The target is the virus tail fiber assembly protein lambda gpK from Pantoea, and the binder is a small helical protein of 73 residues.

Target sequence: MKNYVFSAKNNAFYPIVLRSDYEKAGTWPEDGIEVEDNVFEQFSGLAPEGMIRIAGNNGLPLWQNSSPSTPEQKIEIARNQKSLLINTAISFINDKQWGGKYSLGRLSEDEIIKYKLWLDYLDKLEAVDFQEGIPDIWPEKPE
Starting binder: SSSEEKEKVIAKLLPALDKYIARSREKALEILKEYNVSPETAIIVLTAVADAIGNSYAADEANRIIEEYVKEQ

Computed backbone of the complex, before any changes:
């Protein structure tokens, strides 16, 4: 299934479902190449340690070992990674509507357990700081 | 000393700033909803913000916010 294009020019992913809206805004990437959803998930998520995403010569995303980074650049990359994980978890919880469903008693026992695990995951992520260096291992996302 | 006090203040400020930045998607969605902007306007303004920041993370995040905002409409 191909729900996204990757633009090598912009080094970014764009949702095909919103193509008409982007075209009205004048910002749809004309160089965009449709990618399978697993390519989108692999390359739009958390980068492997020491790597950055670049646009390959074929116009598709790939991981490249980053150039030597200053401590400041490493912290900036880690801060972006923390933000990605937190924002993605919040979006996941909101998409499930667990907060509202919990308030109305509409969550099953299994869903209540998952909701609690995801909130704990958010707490662990928010507790990560960089004063003593960048963590080698990020808190694990619940199943 | 003045240097030690600066370091203590920075050490307290960094976690607070990181927490605020880390929830930026939630805040952006709140702003877009408050003004009830059209999908076209959301795309224009978030693209302009991402361009001003100037990196691929910002570009991807802008498009994630746009997609989430329009889905919630």
């Amino acid at each position: 299934m191909k729900n996204y294009v990757f633009s090598a020019k912009n080094n970014a992913f764009y949702p095909i479902v919103l193509r008409s809206d982007y075209e009205k805004a004048g910002t749809w990437p004309e160089d965009g190449i449709e990618v399978e959803d697993n390519v989108f998930e692999q390359f739009s998520g958390l980068a492997p340690e020491g790597m950055i995403r670049i646009a390959g010569n074929n116009g598709l995303p790939l991981w490249q070992n980053s150039s030597p980074s200053t401590p400041e650049q490493k912290i900036e990359i880690a801060r972006n990674q923390k933000s990605l994980l937190i924002n993605t978890a919040i979006s996941f919880i909101n998409d499930k509507q667990w907060g509202g469903k919990y308030s109305l008693g509409r969550l099953s026992e299994d869903e209540i357990i998952k909701y609690k695990l995801w909130l704990d995951y958010l707490d662990k992520l928010e507790a990560v700081d960089f004063q003593e260096g960048i963590p080698d291992i990020w808190p694990e996302k619940p199943e | 000393s003045s240097s030690e006090e600066k370091e203590k203040v920075i050490a307290k400020l960094l976690p607070a700033l990181d927490k605020y930045i880390a929830r930026s998607r939630e805040k952006a969605l709140e702003i877009l909803k408050e003004y009830n902007v059209s999908p076209e306007t959301a795309i224009i303004v978030l693209t302009a913000v991402a361009d001003a920041i100037g990196n691929s993370y910002a570009a991807d995040e802008a498009n994630r916010i746009i997609e989430e905002y329009v889905k919630e409409q």

Every structure and every outcome described here was computed by a model, and none has been tested at the bench.

The first step changed tyrosine 57 to glutamate, near the start of the binder's fourth helix. Tyr57 lay against the target's Asn80 and Leu84, and its side chain hydrogen-bonded to Ser83 and to the backbone of Leu84. The variant scored above the starting design and became the running best. Glu57 itself had no lasting contact with the target. Elsewhere, the binder's Lys19 now met Glu76, Tyr20 met Arg79 and Ser24 hydrogen-bonded to Asn87, while Asp18 lost its salt bridge with Arg79. These small exchanges do not clearly explain the gain.

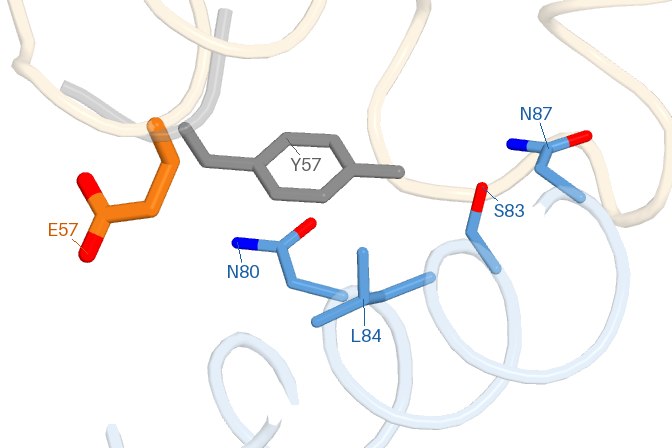
Tyrosine 57 to glutamate, with the old side chain in gray, the new one in orange and the target's Asn80, Ser83, Leu84 and Asn87 in blue. In every panel, a dashed line is a polar contact in that particular model; the text goes by what most predictions agree on, which may be fewer bonds.

Step two took up one of those loop residues, with tyrosine 20 to leucine. Tyr20 rested on the target's Glu76 and Arg79. The change scored below the running best, which stayed as it was. Leu20 touched nothing on the target. Asp18 recovered its salt bridge with Arg79, but the contacts of Lys19 with Glu76 and of Ser24 with Asn87 disappeared. Leucine is smaller than tyrosine and has no polar group, which probably suits it less well to these charged neighbors.

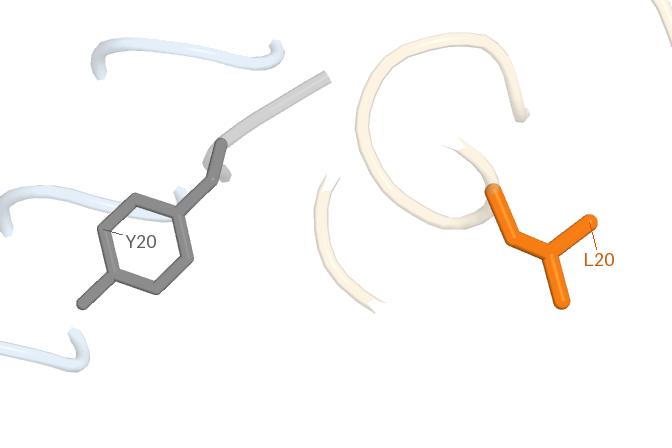
Tyrosine 20 to leucine, with the old binder laid onto the new pose and no target residue close enough to be drawn.

Two neighbors at the start of the second helix changed together in step three: serine 24 to aspartate and arginine 25 to alanine. Ser24 hydrogen-bonded to the target's Ser83 and Asn87. Arg25 lay against Asn87, bonded to it through its own backbone, and used its side chain to reach both the backbone of Asn87 and Ser91. The pair scored far below the running best and was dropped. The model could not place the variant reliably, so its new contacts cannot be read. Alanine cannot make the side-chain hydrogen bonds that arginine made, which may have contributed, but the two changes were not separated.

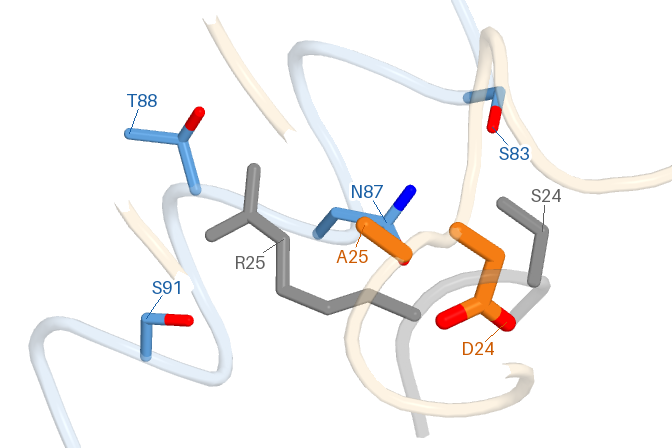
Serine 24 to aspartate and arginine 25 to alanine, laid onto the earlier design's pose, with the target's Ser83, Asn87, Thr88 and Ser91.

Step four changed glutamate 61 to asparagine on the fourth helix, where Glu61 had only a marginal contact with the target's Asn87. The result was far below the running best, so Glu61 was kept. Asn61 made no lasting contact, and the whole binder shifted. Lys19 left Glu76, Tyr20 left Arg79, and the backbone of Ile21 lost its hydrogen bond to Ser83. So large a drop is hard to account for from a residue that touched so little.

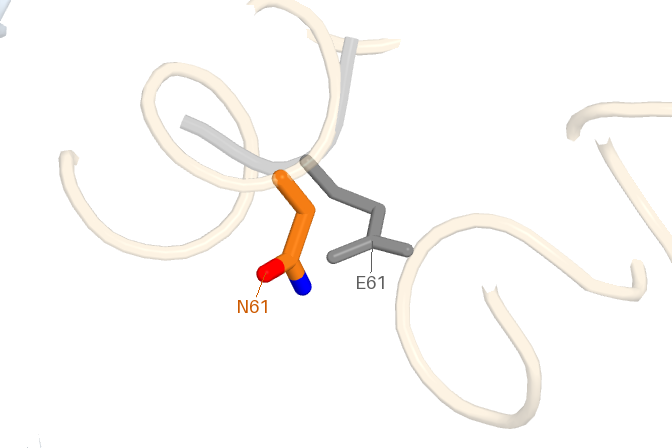
Glutamate 61 to asparagine, with the old binder laid onto the new pose and no target residue close enough to be drawn.

In step five, arginine 23 to lysine was paired with glutamate 26 to histidine, both on the second helix. Arg23 lay against the target's Ile90 and formed a salt bridge with Glu126, while Glu26 only grazed Asn87 and Ile90. This pair scored level with the running best and was not carried forward. Lys23 came only fleetingly near Ser83 and Asn87, and His26 met nothing. The same three loop contacts vanished as in step four, this time at no evident cost, so their loss alone probably does not explain that earlier drop.

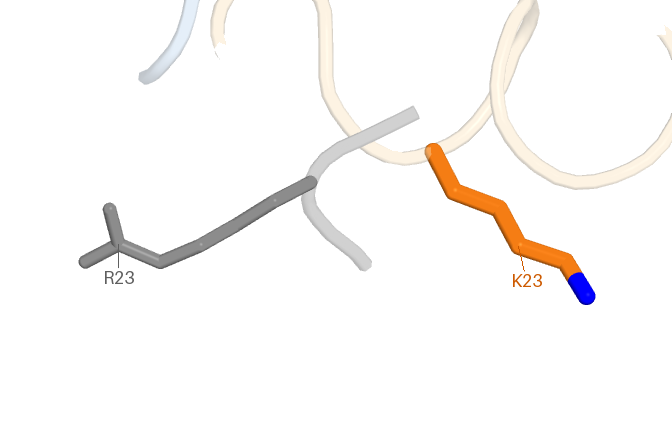
Arginine 23 to lysine, with the old binder laid onto the new pose and no target residue close enough to be drawn.

Step six was a subtle change, glutamate 68 to aspartate, late in the fourth helix. Glu68 hydrogen-bonded to the target's Ser91. The variant fell far below the running best. Asp68 had no lasting contact, the pose shifted, and the loop contacts of Lys19, Tyr20 and Ile21 were lost once more. Aspartate carries the same charge on a shorter side chain, so lost reach toward Ser91 is a plausible reason.

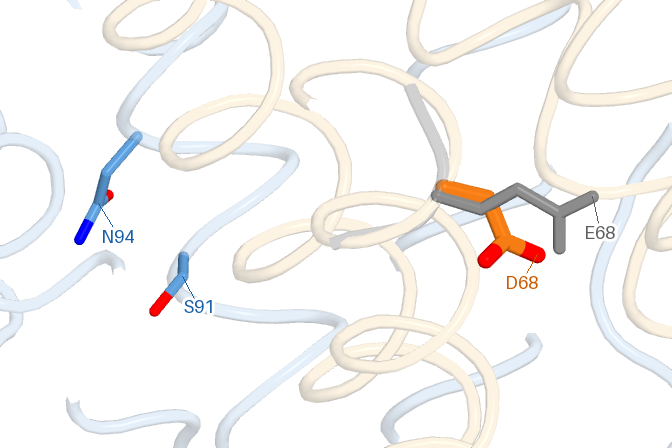
Glutamate 68 to aspartate, with the target's Ser91 and Asn94.

Step seven changed isoleucine 43 to leucine on the third helix. Ile43 nestled against the target's Asp21, Tyr22 and Ala25. Again the score came out far below the running best, and isoleucine stayed. The model gave no dependable placement for Leu43, so there are no new contacts to compare. The two side chains are equally greasy and similar in size but branch differently, which hints that shape matters here.

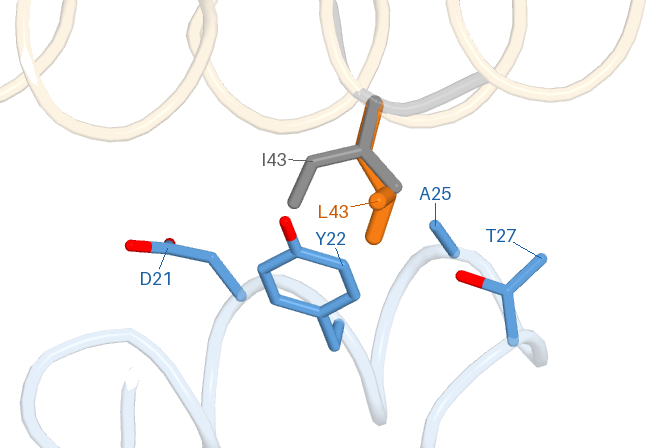
Isoleucine 43 to leucine, laid onto the earlier design's pose, with the target's Asp21, Tyr22, Ala25 and Thr27.

One turn earlier on the same helix, step eight changed glutamate 40 to phenylalanine. Glu40 lay against the target's Lys24 and Ala25. This change, too, scored far below the running best. Phe40 of the binder still touched both residues, but farther away Ser24 lost its hydrogen bond to Asn87, and the side chain of Arg25 lost its bond to the Asn87 backbone. Phenylalanine keeps the contact but gives up a negative charge beside a positive lysine, a likely part of the cost.

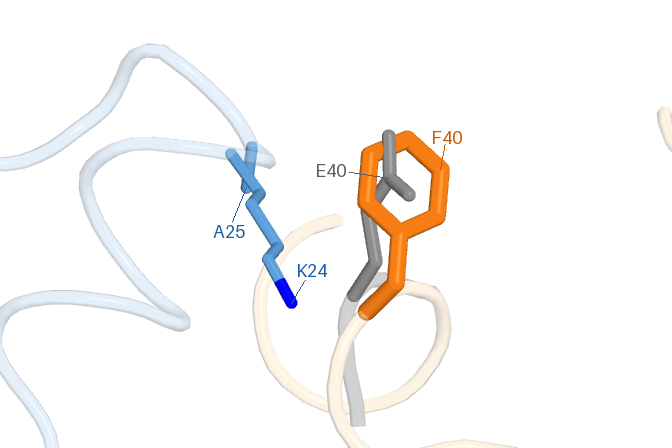
Glutamate 40 to phenylalanine, with the target's Lys24 and Ala25.

Step nine returned to the second helix with arginine 25 to tyrosine, alongside proline 39 to histidine at the start of the third. Arg25 still had its contact and hydrogen bonds with the target's Asn87 and its bond to Ser91, whereas Pro39 made only slight contact with Asp21. The pair scored far below the running best. Neither new residue could be placed with confidence. Tyrosine lacks arginine's positive charge and much of its capacity for hydrogen bonds, which may have mattered, though the histidine could also be responsible.

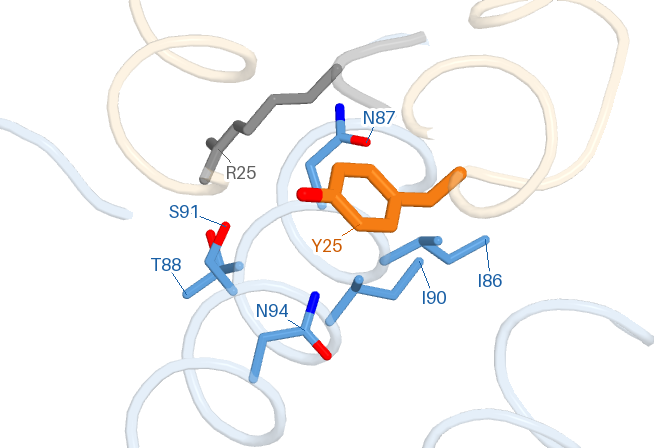
Arginine 25 to tyrosine, laid onto the earlier design's pose, with the target's Ile86, Asn87, Thr88, Ile90, Ser91 and Asn94.

Step ten changed asparagine 63 to methionine, midway along the fourth helix. Asn63 touched the target's Tyr14 and Tyr22, and its side chain hydrogen-bonded to Tyr22 and to the backbone of Phe13. The variant scored above the running best and replaced it. Met63 settled among Tyr4, Phe13, Pro15 and Phe40 of the target. Nearby, Ser56 moved from Asn11 to Arg53, and Asp60 exchanged its bond to the Phe13 backbone for contact with Ser44 and a side-chain bond to the Gly45 backbone. Arg25 lost its side-chain bond to the Asn87 backbone. A nonpolar side chain probably suits this largely aromatic, greasy patch better than a polar one.

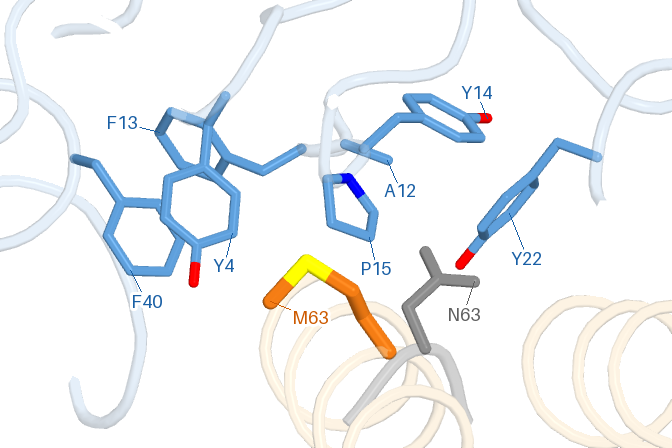
Asparagine 63 to methionine, with the target's Tyr4, Ala12, Phe13, Tyr14, Pro15, Tyr22 and Phe40.

With Met63 in place, step eleven changed alanine 59 to serine and aspartate 60 to glutamate. Ala59 had a faint contact with the target's Ala12. Asp60 touched Ser44, bonded to the Gly45 backbone and formed a salt bridge with Arg53. Together the changes scored far below the running best. Yet Ser59 and Glu60 kept all of those contacts; the only differences were that Thr47 gained Thr27 and Ser56 lost Arg53. The contacts do not explain a drop this large.

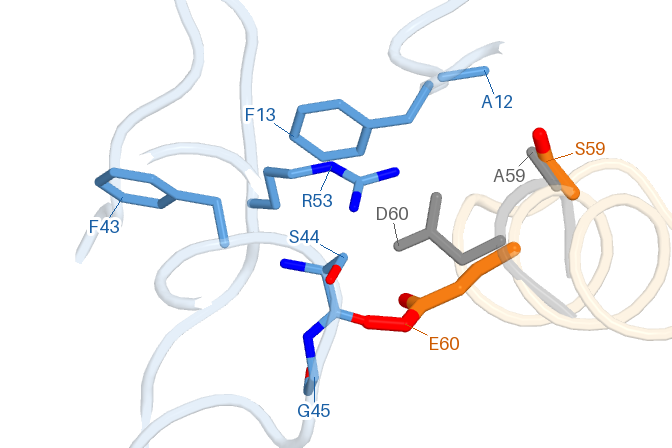
Alanine 59 to serine and aspartate 60 to glutamate, with the target's Ala12, Phe13, Phe43, Ser44, Gly45 and Arg53.

Step twelve combined alanine 11 to proline, in the first helix, with isoleucine 21 to asparagine, in the loop after it. Ala11 had no lasting contact, and Ile21 offered only a backbone hydrogen bond to the target's Ser83. The pair scored above the running best and was carried forward. Pro11 now lay against Leu85 and Lys141, while Asn21 touched nothing. The binder shifted, bringing Ser3 into contact and a hydrogen bond with Asp95 and Glu4 against Phe92, as Tyr20 left Arg79 and Arg23 left Ile90 and Glu126. Proline offers more nonpolar surface to Leu85 than alanine does, a possible reason, but the two changes cannot be credited separately.

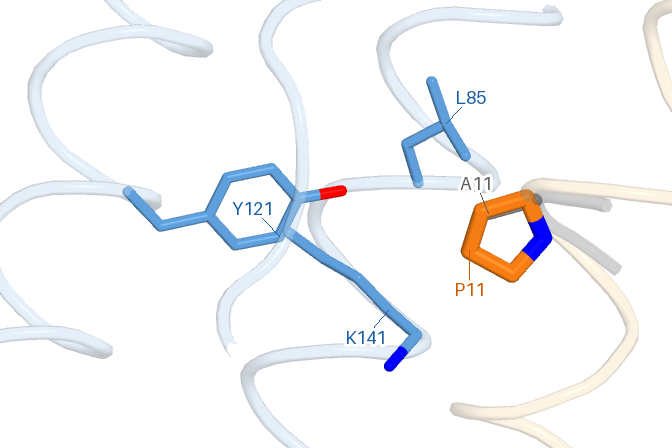
Alanine 11 to proline, with the old binder laid onto the new pose and the target's Leu85, Tyr121 and Lys141.

Step thirteen changed glutamate 57 to aspartate and isoleucine 66 to leucine. In the current pose Glu57 had found partners: it lay against the target's Leu46, and its side chain bonded to the Ala47 backbone. Ile66 sat against Tyr22. The pair scored below the running best. Asp57 merely brushed Gly45, while Leu66 kept Tyr22. Arg64 swapped a hydrogen bond to Tyr4 for one to Ser44, and Glu67 came against Tyr4. The shorter acid's lost reach may be part of the reason, though the leucine was not tested alone.

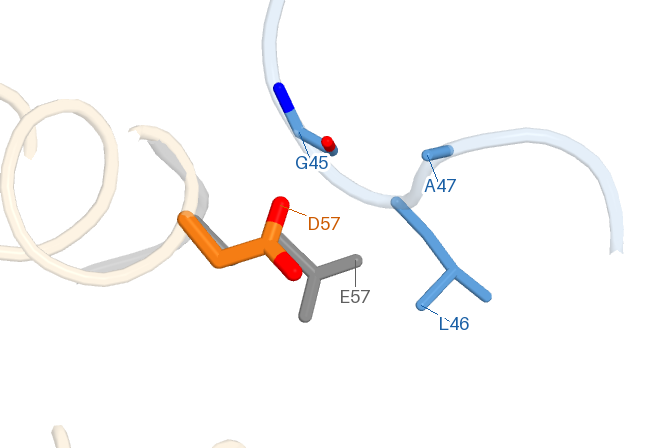
Glutamate 57 to aspartate, with the target's Gly45, Leu46 and Ala47.

Two earlier changes were reversed in step fourteen: proline 11 to alanine and methionine 63 to asparagine. Pro11 had been touching the target's Leu85 and Lys141, and Met63 its Tyr4, Phe13, Pro15 and Phe40. The double reversal scored far below the running best. Ala11 made no contact, and Asn63 went back to Tyr14, Tyr22 and the Phe13 backbone. The pose shifted: Lys19, Tyr20 and Arg23 regained Glu76, Arg79 and Ile90, but Ser3 and Glu4 lost Asp95 and Phe92. Losing nonpolar contact at two places is a reasonable explanation, without showing how much each contributed.

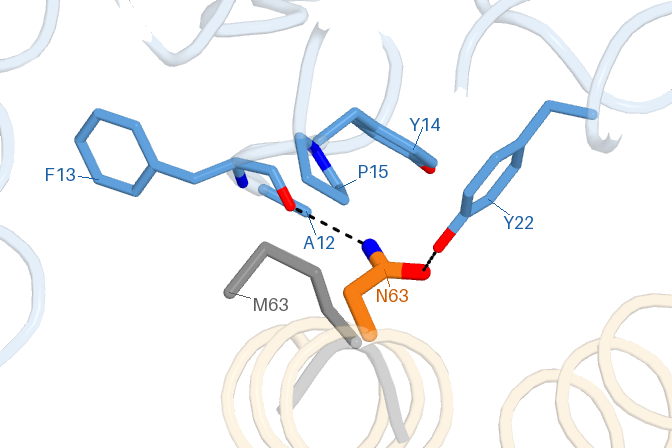
Methionine 63 to asparagine, with the old binder laid onto the new pose and the target's Ala12, Phe13, Tyr14, Pro15 and Tyr22.

Step fifteen tried a greasy residue at position 57, glutamate 57 to isoleucine, giving up the contacts with the target's Leu46 and the Ala47 backbone. It scored below the running best. Ile57 lay against Asn80 instead. The binder shifted again, with Tyr20, Arg23 and the backbone of Asn21 regaining Arg79, Ile90 and Ser83, while Ser3 and Glu4 lost Asp95 and Phe92. Isoleucine's side chain cannot hydrogen-bond as glutamate's did, which likely counted against it.

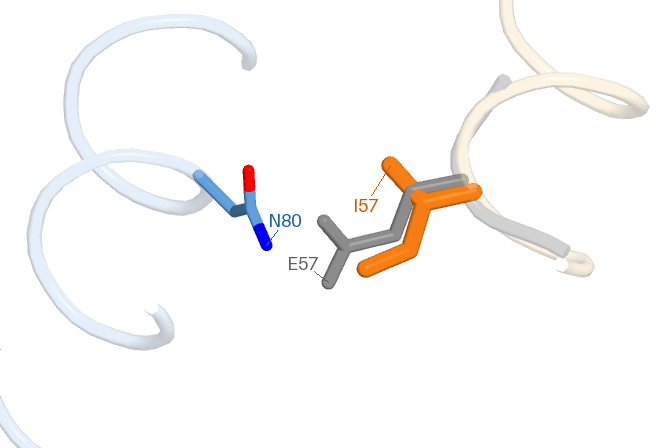
Glutamate 57 to isoleucine, with the old binder laid onto the new pose and the target's Asn80.

Step sixteen changed glutamate 7 to aspartate on the first helix. Glu7 lay against the target's Phe92 and Trp118 and formed a salt bridge with Lys141. The variant scored below the running best. Asp7 was hardly short of contacts: it touched Thr88, Ser91 and Phe92, and its side chain bonded to Ser91 and the Phe92 backbone. Lys8 gained Phe92 and Lys12 gained Lys141, while Ser3 no longer rested on Asp95. But Asp7 had traded an attractive partner, Lys141, for a place near the like-charged Asp95, which probably outweighed the new bonds.

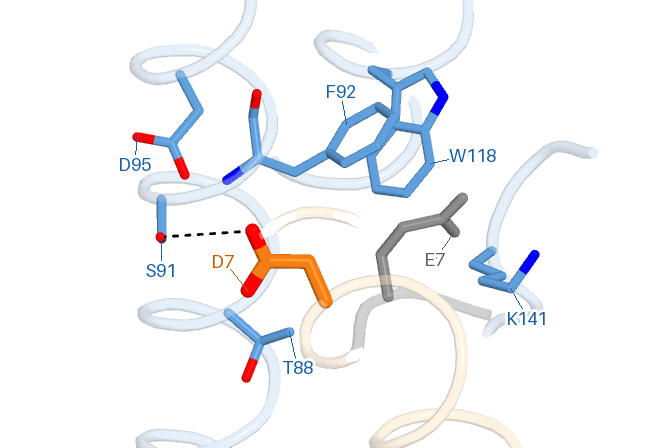
Glutamate 7 to aspartate, with the target's Thr88, Ser91, Phe92, Asp95, Trp118 and Lys141.

Step seventeen changed methionine 63 to tryptophan, in the pocket formed by the target's Tyr4, Phe13, Pro15 and Phe40. The score fell far below the running best. Trp63 kept Tyr4, Pro15 and Phe40 but lost Phe13. Around it, Glu57 lost Leu46 and the Ala47 backbone, and Asp60 lost Ser44. Tryptophan is nonpolar enough for the patch, but its bulk may have disturbed these neighbors.

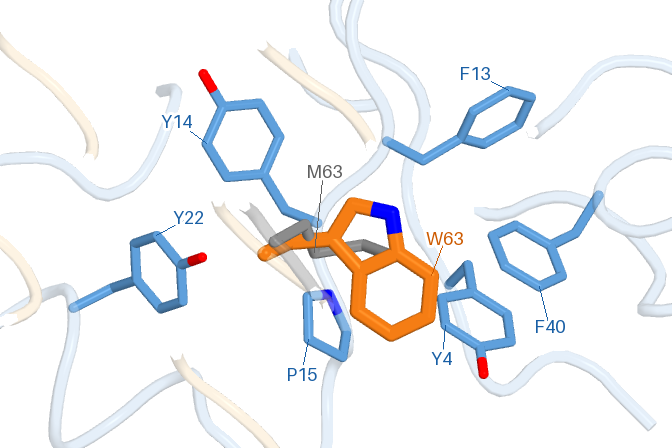
Methionine 63 to tryptophan, with the target's Tyr4, Phe13, Tyr14, Pro15, Tyr22 and Phe40.

Step eighteen changed lysine 6 to threonine on the first helix, where Lys6 had only a passing contact with the target's Thr88. It scored below the running best. Thr6 touched nothing, but next to it Glu7 moved onto Thr88 and Ser91, close to Asp95, and lost Trp118 and its salt bridge with Lys141. Ser3 also stopped resting on Asp95. As in step sixteen, the lost charge pairing of residue 7 is the likeliest reason.

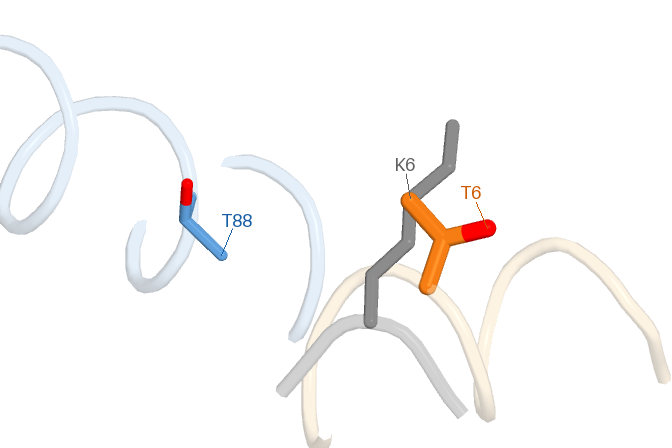
Lysine 6 to threonine, with the target's Thr88.

The best design overall was therefore the one from step twelve, which carries Glu57, Met63, Pro11 and Asn21 and scored far above the starting design.

Final binder: SSSEEKEKVIPKLLPALDKYNARSREKALEILKEYNVSPETAIIVLTAVADAIGNSEAADEAMRIIEEYVKEQ

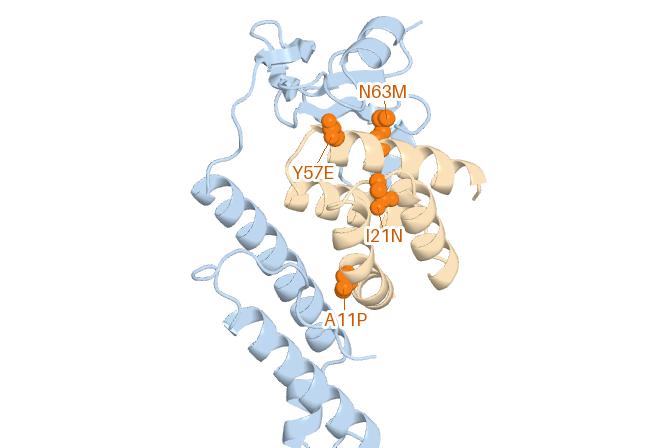
The whole final complex, with the target in pale blue, the binder in pale orange and the side chains that differ from the start as orange spheres.

What the predictions favor is a binder whose first, third and fourth helices carry the contact. At position 63, facing the target's Tyr4, Phe13, Pro15 and Phe40, they favor a slim, flexible nonpolar side chain: methionine scored above both polar asparagine and bulky tryptophan. Position 43, against Asp21, Tyr22 and Ala25, favored isoleucine even over leucine.

Acids matter around this nonpolar core, and so does their length. Glutamate was favored at position 57, beside Leu46 and Ala47, over tyrosine, isoleucine and, in a paired change, aspartate. It was also favored at position 7, where it can pair with Lys141 and stay clear of Asp95, and at position 40, beside Lys24. Aspartate at position 60, paired with Arg53, looks worth keeping, although its replacement was tested only together with a change at 59. Glu61 and Glu68 also looked costly to replace, though neither touches the target steadily in the final pose.

Proline at position 11, against Leu85 and Lys141, is promising but was never tested apart from other changes. Arg25 deserves similar caution: both replacements scored far lower, each alongside another change. Positions 23 and 26 tolerated a joint change in an earlier pose. The things to avoid are a polar or oversized side chain at 63, shortened acids at 7 and 68, and the assumption that a residue with few contacts is free to change: Lys6 and Glu61 both suggest otherwise.